Nanobody mutations at the surface of a DUF6876 protein

The starting design is a nanobody that rests its three CDR loops and part of its framework against a DUF6876 domain-containing protein from Cyanophyceae.

Target sequence: MKTPQEIASELNQFYGSATLYKHWLGLKYTEGIQYLAQEANCYWLLDAIASHQTKNLLLNPKLREFQIWHLRVQENSGILICEWDTNQEVLRQEIKYTDFPLSHIKLYLVEKVLMLPNEY

Starting nanobody: QVQLVESGGGMVQPGGSLRLSCAASGFTFSDYLMSWVRRAPGKGPEWVSTINGSGDFKDYADSVKGRFTISRDNAKNTLYLQMNSLKPEDTALYYCAKVEISGGDMRKYWGQGTQVTVSS

Co-folded model of the target and the binder:
């Protein structure tokens, strides 16, 4: 079992992705996201982000192009936030319980592909 | 035919400033997020900053936040990085990058880079 520090360090080694994986709700994701989902046991995070890709959220054309997702964890609970610009929060979801190993992760959703910022 | 050409690098003392440019051609520049990535000697690529197509959203690695400013001029198809308060740790080959997502594929494009050297 890898430590949070090992996971964070290895996430920085993804620079792009040759393979895109497909989420059952239609979202695609990169090799770095698959690594994150496996090592942090957080496929539920992909489910949550994918479930928010609704008609109402996507009325904003900036969100159709690009979304920033934050998961912030304190103790055993967290908050999932979507932004379209720095400090321009459009959605938050409370996570009642999570064992996600990092206190924060930032993800990009670019043209329906979920990725780590360093993979862009 | 995507072409990215970085320039503006050079030698500077610690605490100094440089402004990097990236001339883009072969695609509709204003439609794409653009990023800066750097590679220090003996290390892999490190993400530095990202800007969206309109320039409304800007994001930075923690190591450069507050010191570097990303910007773009869509009329000139040019991406910029203003680097202030430079440190020896900023010494690297700096690349601009874009990602193209088509069908099930993700492709990252880079220029040839511009060298930044910070030393006394």
């Amino acid at each position: 079992m890898k430590t949070p520090q090992e996971i964070a360090s290895e996430l920085n080694q993804f620079y792009g992705s040759a393979t895109l994986y497909k989420h059952w709700l239609g979202l695609k994701y990169t090799e770095g996201i698959q690594y994150l989902a496996q090592e942090a046991n957080c496929y539920w995070l992909l489910d949550a982000i994918a479930s928010h890709q609704t008609k109402n959220l996507l009325l904003n054309p900036k969100l159709r192009e690009f979304q920033i997702w934050h998961l912030r964890v304190q103790e055993n609970s967290g908050i999932l936030i979507c932004e379209w610009d720095t400090n321009q929060e459009v959605l938050r979801q409370e996570i009642k319980y999570t064992d996600f190993p990092l206190s924060h992760i930032k993800l990009y959703l670019v043209e329906k592909v979920l990725m780590l910022p360093n993979e862009y | 035919q995507v072409q990215l050409v970085e320039s503006g690098g050079g030698m500077v003392q610690p605490g100094g400033s440089l402004r990097l440019s990236c001339a883009a051609s072969g695609f509709t520049f204003s439609d794409y997020l653009m990023s800066w990535v750097r590679r220090a000697p003996g290390k892999g690529p490190e993400w530095v900053s990202t800007i969206n197509g309109s320039g409304d959203f800007k994001d930075y690695a923690d190591s450069v936040k507050g010191r570097f400013t990303i910007s773009r001029d869509n009329a000139k198809n040019t991406l910029y990085l203003q680097m202030n308060s430079l440190k020896p740790e900023d010494t690297a080959l700096y690349y601009c990058a874009k990602v193209e997502i088509s069908g099930g594929d993700m492709r990252k494009y880079w220029g040839q880079g511009t060298q930044v050297t910070v030393s006394s």

Numbering is sequential along each chain and follows no antibody scheme. Binder Leu33, Ser35, Val99 and Lys108 gather around the target's last residue, Tyr120. CDR2 lies against target Lys62, Phe66, Lys106 and Tyr108, while CDR3 reaches target Leu20 and Lys28. Every structure, gain, loss and neutral result here is computed, not measured. Each mutant is built from and compared with the incumbent, the best design so far.

With K108N, predicted binding is sharply reduced. In CDR3, Lys108 packs against target Tyr120 and hydrogen-bonds to the target backbone at Tyr15 and Tyr120. The mutant cannot be placed reliably, but asparagine is probably too short to bridge these residues.

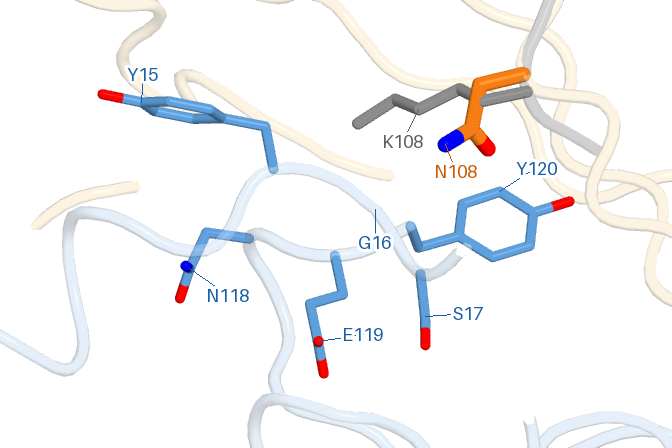
K108N overlaid on the earlier pose near target Tyr15 and Tyr120, with the old side chain gray, the new orange and target residues blue. These views use one predicted model apiece and draw its polar contacts as dashes; the text follows the consensus of the predictions, so the two can differ.

D59W+G104I is predicted to boost binding and becomes the incumbent. The pose shifts, and CDR2 position 59 trades its salt bridge with target Lys106 for packing against target Lys62, Glu65 and Phe66. In CDR3, where glycine made little contact, Ile104 meets target Lys22 and pairs backbones with target Leu20. Either larger side chain could help by burying more surface.

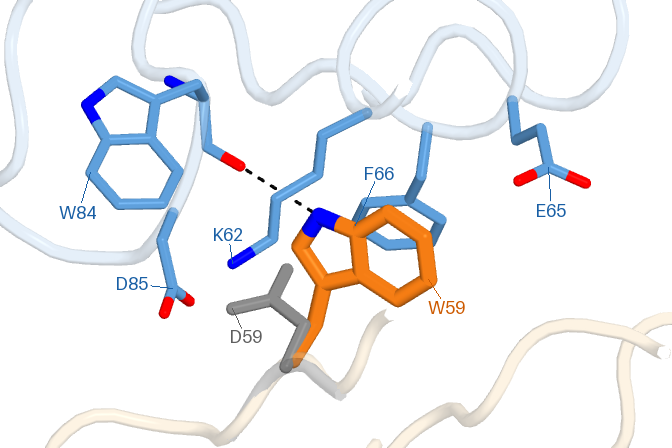
D59W near target Lys62, Glu65 and Phe66, with the old binder overlaid on the new pose.

L33W+W59D greatly diminishes predicted binding. Binder Leu33, in CDR1, had rested against target Glu65 and Glu111, and Trp59 against target Phe66 and its neighbors. No dependable pose emerges, so crowding by tryptophan at 33 is only a possibility.

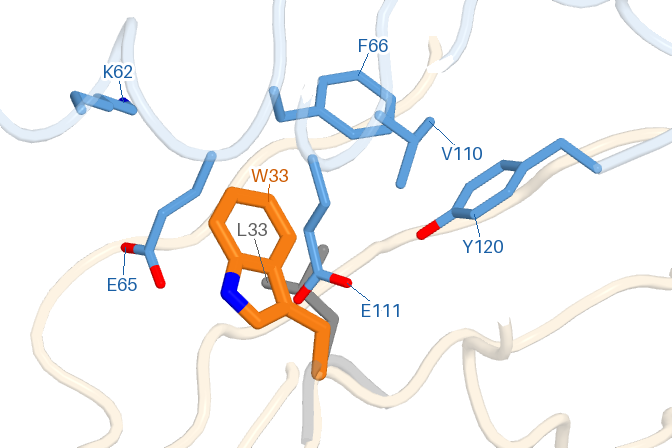
L33W overlaid on the earlier pose near target Glu65, Phe66 and Glu111.

G53R improves predicted binding and is carried forward. This CDR2 glycine had no consistent contact, whereas arginine forms salt bridges with target Glu65 and Glu111. A long, positive side chain appears to suit this pair of acids.

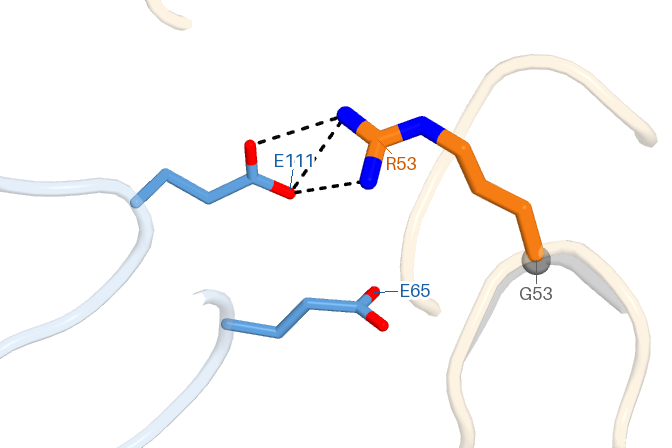
G53R with target Glu65 and Glu111.

For G103Y+M106L, predicted binding is reduced. Binder position 103 loses its backbone hydrogen bond to target Lys28, and the tyrosine only grazes the surface. Binder Leu106 keeps methionine's packing against target Met115 but not against Ser17 or Leu20. Either CDR3 loss could matter.

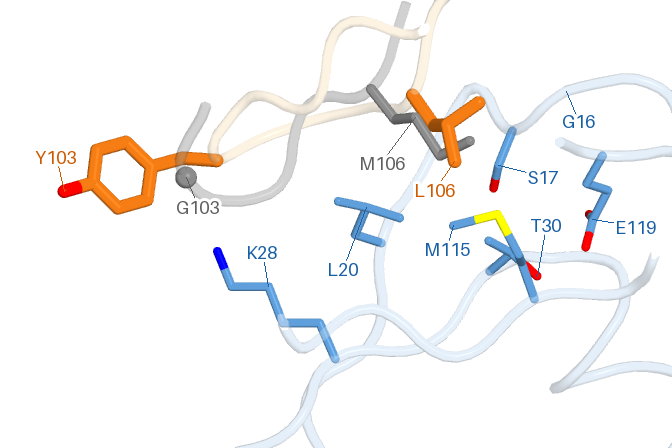
G103Y+M106L near target Ser17, Leu20, Lys28 and Met115.

T50S+D105P is predicted to diminish binding severely. In CDR2, Ser50 retains threonine's hydrogen bond to target Tyr120, while binder Pro105 settles against target Ala18, which aspartate only brushed. Neighboring backbone bonds to target Leu20 and Lys28 disappear, suggesting that the rigid proline distorts CDR3.

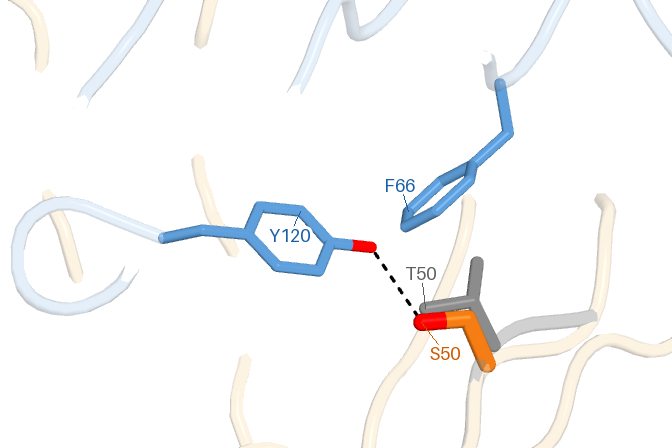
T50S with target Phe66 and Tyr120.

With W59D+I104D, predicted binding is improved, giving a new incumbent. The pose shifts, and binder Asp59 gives up tryptophan's contacts to recover the salt bridge with target Lys106 and the hydrogen bond to target Tyr108. Binder Asp104 keeps the backbone pairing with target Leu20 and adds salt bridges to target Lys22 and Lys28. Together, matched charges seem to serve better than hydrophobic bulk.

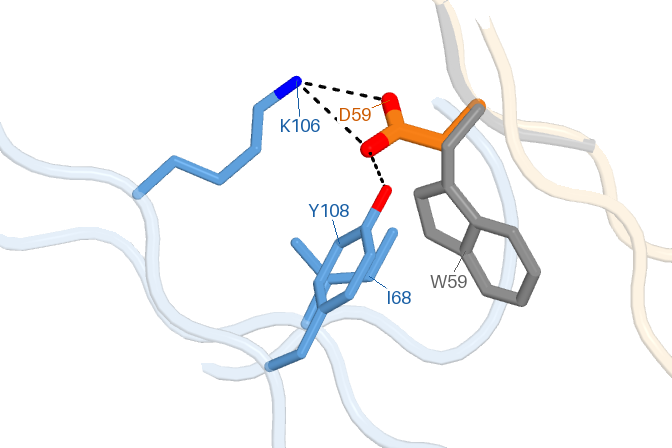
W59D near target Ile68, Lys106 and Tyr108, with the old binder overlaid on the new pose.

L33Y+D104Y reduces predicted binding steeply. Binder Tyr33 hydrogen-bonds to target Glu65 but lacks leucine's contact with target Val110 and its backbone bond to target Tyr120. Binder Tyr104 lies against target Lys22 and Lys28, but a neutral ring cannot replace the salt bridges. Both mutations may contribute.

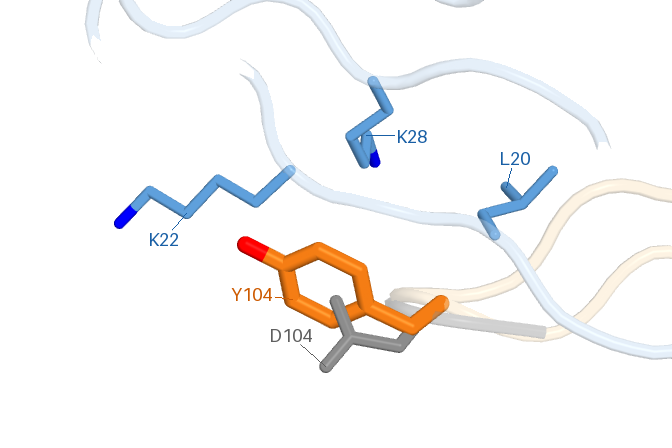
D104Y with target Leu20, Lys22 and Lys28.

M106Y leaves predicted binding essentially unchanged and is not kept. Tyrosine still covers target Ser17 and Leu20, loses target Thr30 and Met115, and gains contact with target Gly16 and a hydrogen bond to the backbone of target Glu119. The exchanges apparently balance.

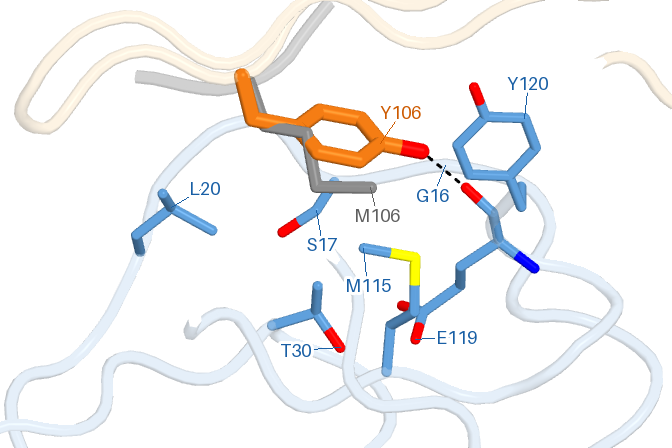
M106Y near target Gly16, Ser17, Leu20 and Glu119.

Predicted binding is reduced by S35T+M106T. In CDR1, Thr35 still touches target Tyr120 but loses serine's hydrogen bond to its backbone. Binder Thr106 packs only against target Leu20, probably being too short to span the patch that methionine covered.

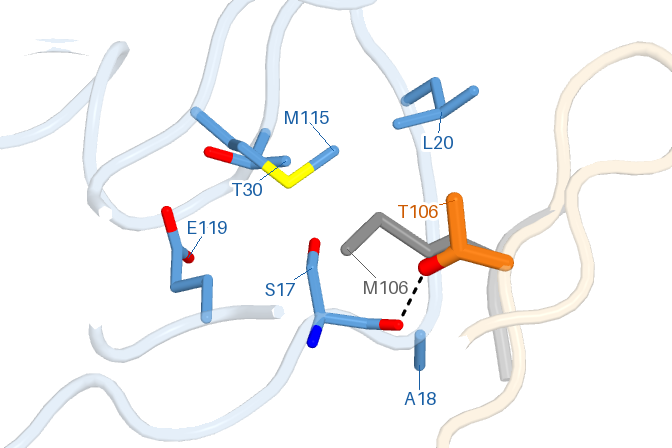
M106T near target Ser17, Leu20, Thr30 and Met115.

F57R+D105R is predicted to boost binding, and both mutations join the incumbent. In CDR2, Arg57 preserves phenylalanine's packing against target Phe66 and Trp84 and adds hydrogen bonds to the target backbone at Lys62, Phe66, Glu83 and Trp84. Arginine's tip is well suited to donating such bonds to carbonyl oxygens. Binder position 105 remains peripheral, so 57 is the likelier contributor, though neither mutation is tested alone.

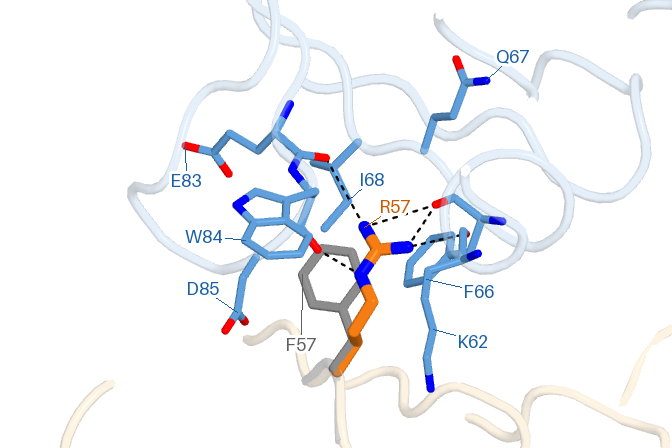
F57R with target Lys62, Phe66, Glu83 and Trp84.

With L33Y+K58L, predicted binding is greatly reduced. Binder position 58 keeps its backbone bond to target Thr86, while Tyr33 again loses target Val110 and the backbone bond to target Tyr120. Binder Asn52 also parts from target Glu65. The recurring pattern suggests that an aromatic ring fits poorly at 33.

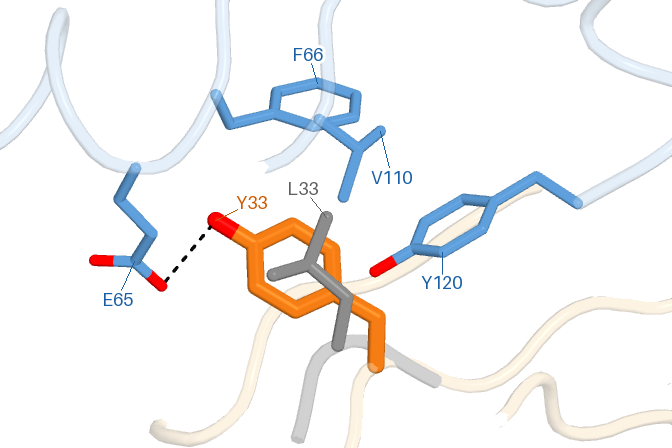
L33Y with target Glu65, Phe66, Val110 and Tyr120.

L33I+K108V sharply diminishes predicted binding. Both original residues pack against and hydrogen-bond to target Tyr120, and the mutant has no trustworthy pose. Losing the lysine may be enough, as in K108N, so isoleucine's own effect is unknown.

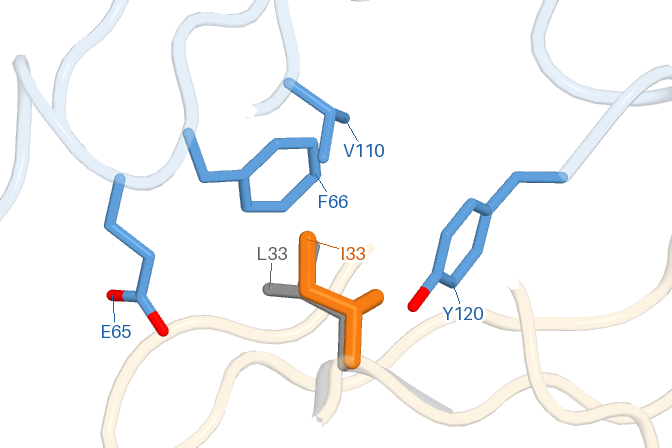
L33I overlaid on the earlier pose near target Phe66, Val110 and Tyr120.

After K58R, predicted binding is about the same, and the incumbent stays. This CDR2 position loses its backbone hydrogen bond to target Thr86, which therefore seems dispensable.

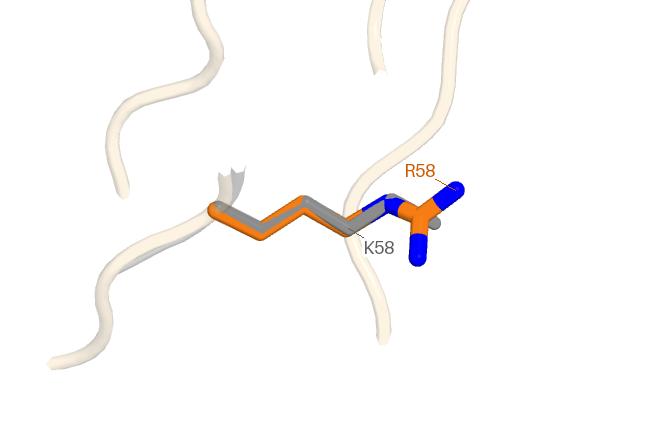
K58R, with no target residue near enough to draw.

M34Y+D59E is predicted to diminish binding. Binder position 34 has little or no target contact in either form. Binder Glu59 keeps the hydrogen bond to target Tyr108 but leaves target Lys106 and approaches the like-charged target Asp85. Length may matter here as well as charge.

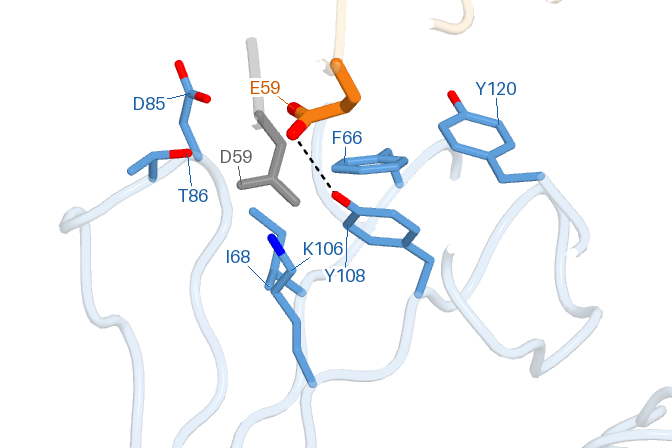
D59E near target Asp85, Lys106 and Tyr108.

D56Q+K58R has no appreciable effect on predicted binding and is set aside. The salt bridge from binder position 56 to target Lys62 becomes a hydrogen bond, apparently an adequate substitute, while binder Arg58 only skims target Thr86.

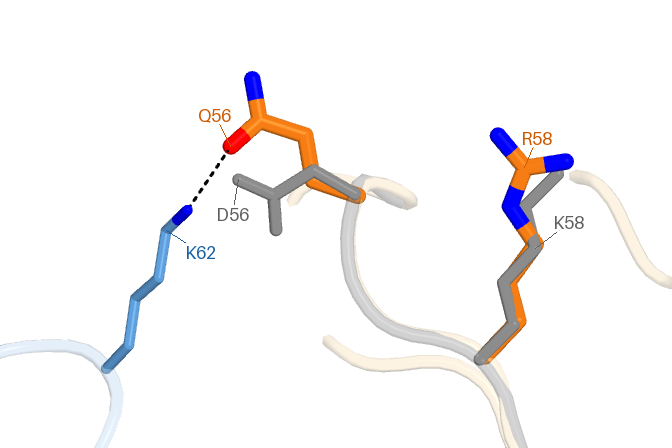
D56Q+K58R with target Lys62.

For D59R+V99Y, predicted binding is strongly reduced. Binder Arg59 pairs with target Asp85 in place of Lys106, and binder Tyr99 adds target Met115 to valine's contact with target Tyr120. Meanwhile binder Leu33 loses target Glu65, Phe66 and Val110, so the larger residues may win their contacts at the expense of the surrounding fit.

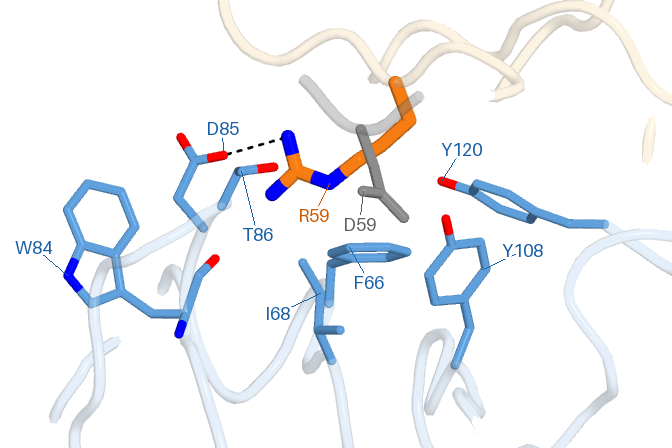
D59R near target Phe66, Asp85 and Tyr120.

D56H+M106V causes a large drop in predicted binding. Binder His56 lacks the salt bridge to target Lys62 and, unlike glutamine, offers no hydrogen bond instead. Binder Val106 stays against target Ser17 but loses target Leu20, Thr30 and Met115. The salt bridge from binder Asp104 to target Lys22 also goes, so the cost may be shared between loops.

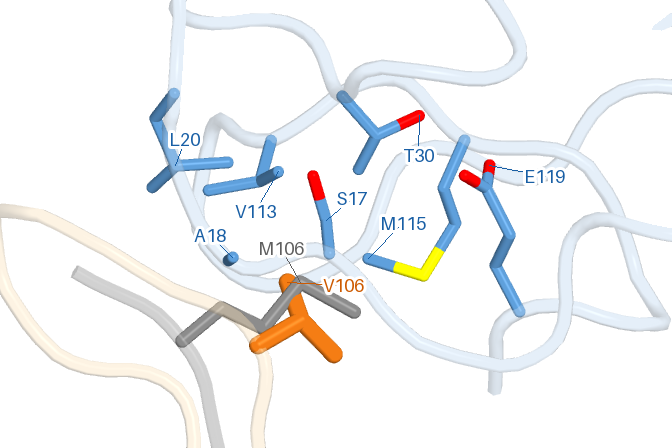
M106V near target Ser17, Leu20, Thr30 and Met115.

N52F+M106R is predicted to diminish binding greatly. Binder Asn52 had hydrogen-bonded to target Glu65, and Met106 had covered target Leu20 and Met115. A nonpolar ring beside an acid and a charge on a partly hydrophobic patch are both plausible mismatches, but without a reliable pose the cause stays open.

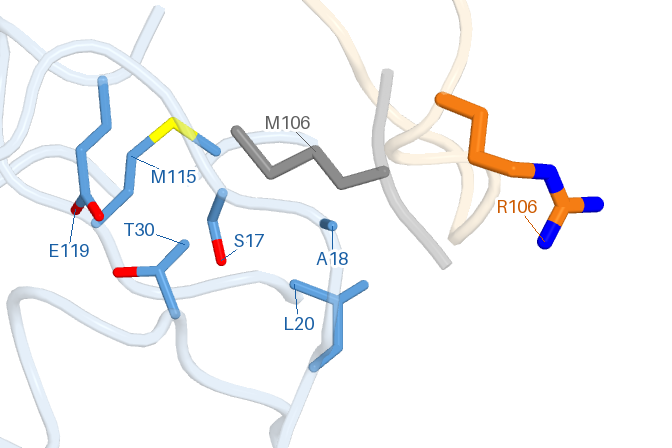
M106R overlaid on the earlier pose near target Leu20, Thr30 and Met115.

The best design overall is the incumbent established by F57R+D105R. It differs from the start by G53R+F57R+G104D+D105R, with greatly improved predicted binding and a confidently modelled interface.

Final nanobody: QVQLVESGGGMVQPGGSLRLSCAASGFTFSDYLMSWVRRAPGKGPEWVSTINRSGDRKDYADSVKGRFTISRDNAKNTLYLQMNSLKPEDTALYYCAKVEISGDRMRKYWGQGTQVTVSS

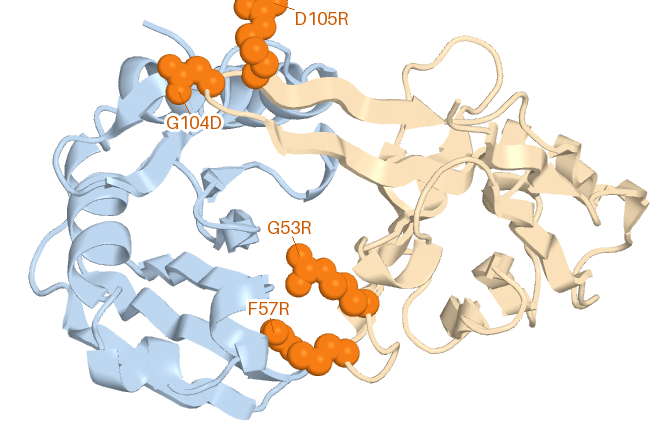
The final complex, with the target pale blue, the binder pale orange and side chains that differ from the start as orange spheres.

The predictions favor a binder that surrounds target Tyr120 with leucine at 33, serine at 35, valine at 99 and, most clearly, a long, hydrogen-bonding lysine at 108. Around this core they favor matched polar partners: binder Arg53 for target Glu65 and Glu111, Arg57 for the target backbone near Phe66 and Trp84, Asp59 for target Lys106, and Asp104 for target Lys22 and Lys28. Binder position 56 accepts aspartate or glutamine facing target Lys62, and 106 suits methionine or tyrosine, uncharged and large enough to span target Ser17 and Leu20. They disfavor aromatics at binder positions 33, 52, 99 and 103, proline at 105, glutamate or arginine at 59, and shorter side chains at 106 or 108. Most of these preferences come from paired mutations, so they are less certain than those for Arg53 and Lys108, each of which is isolated by a single mutant.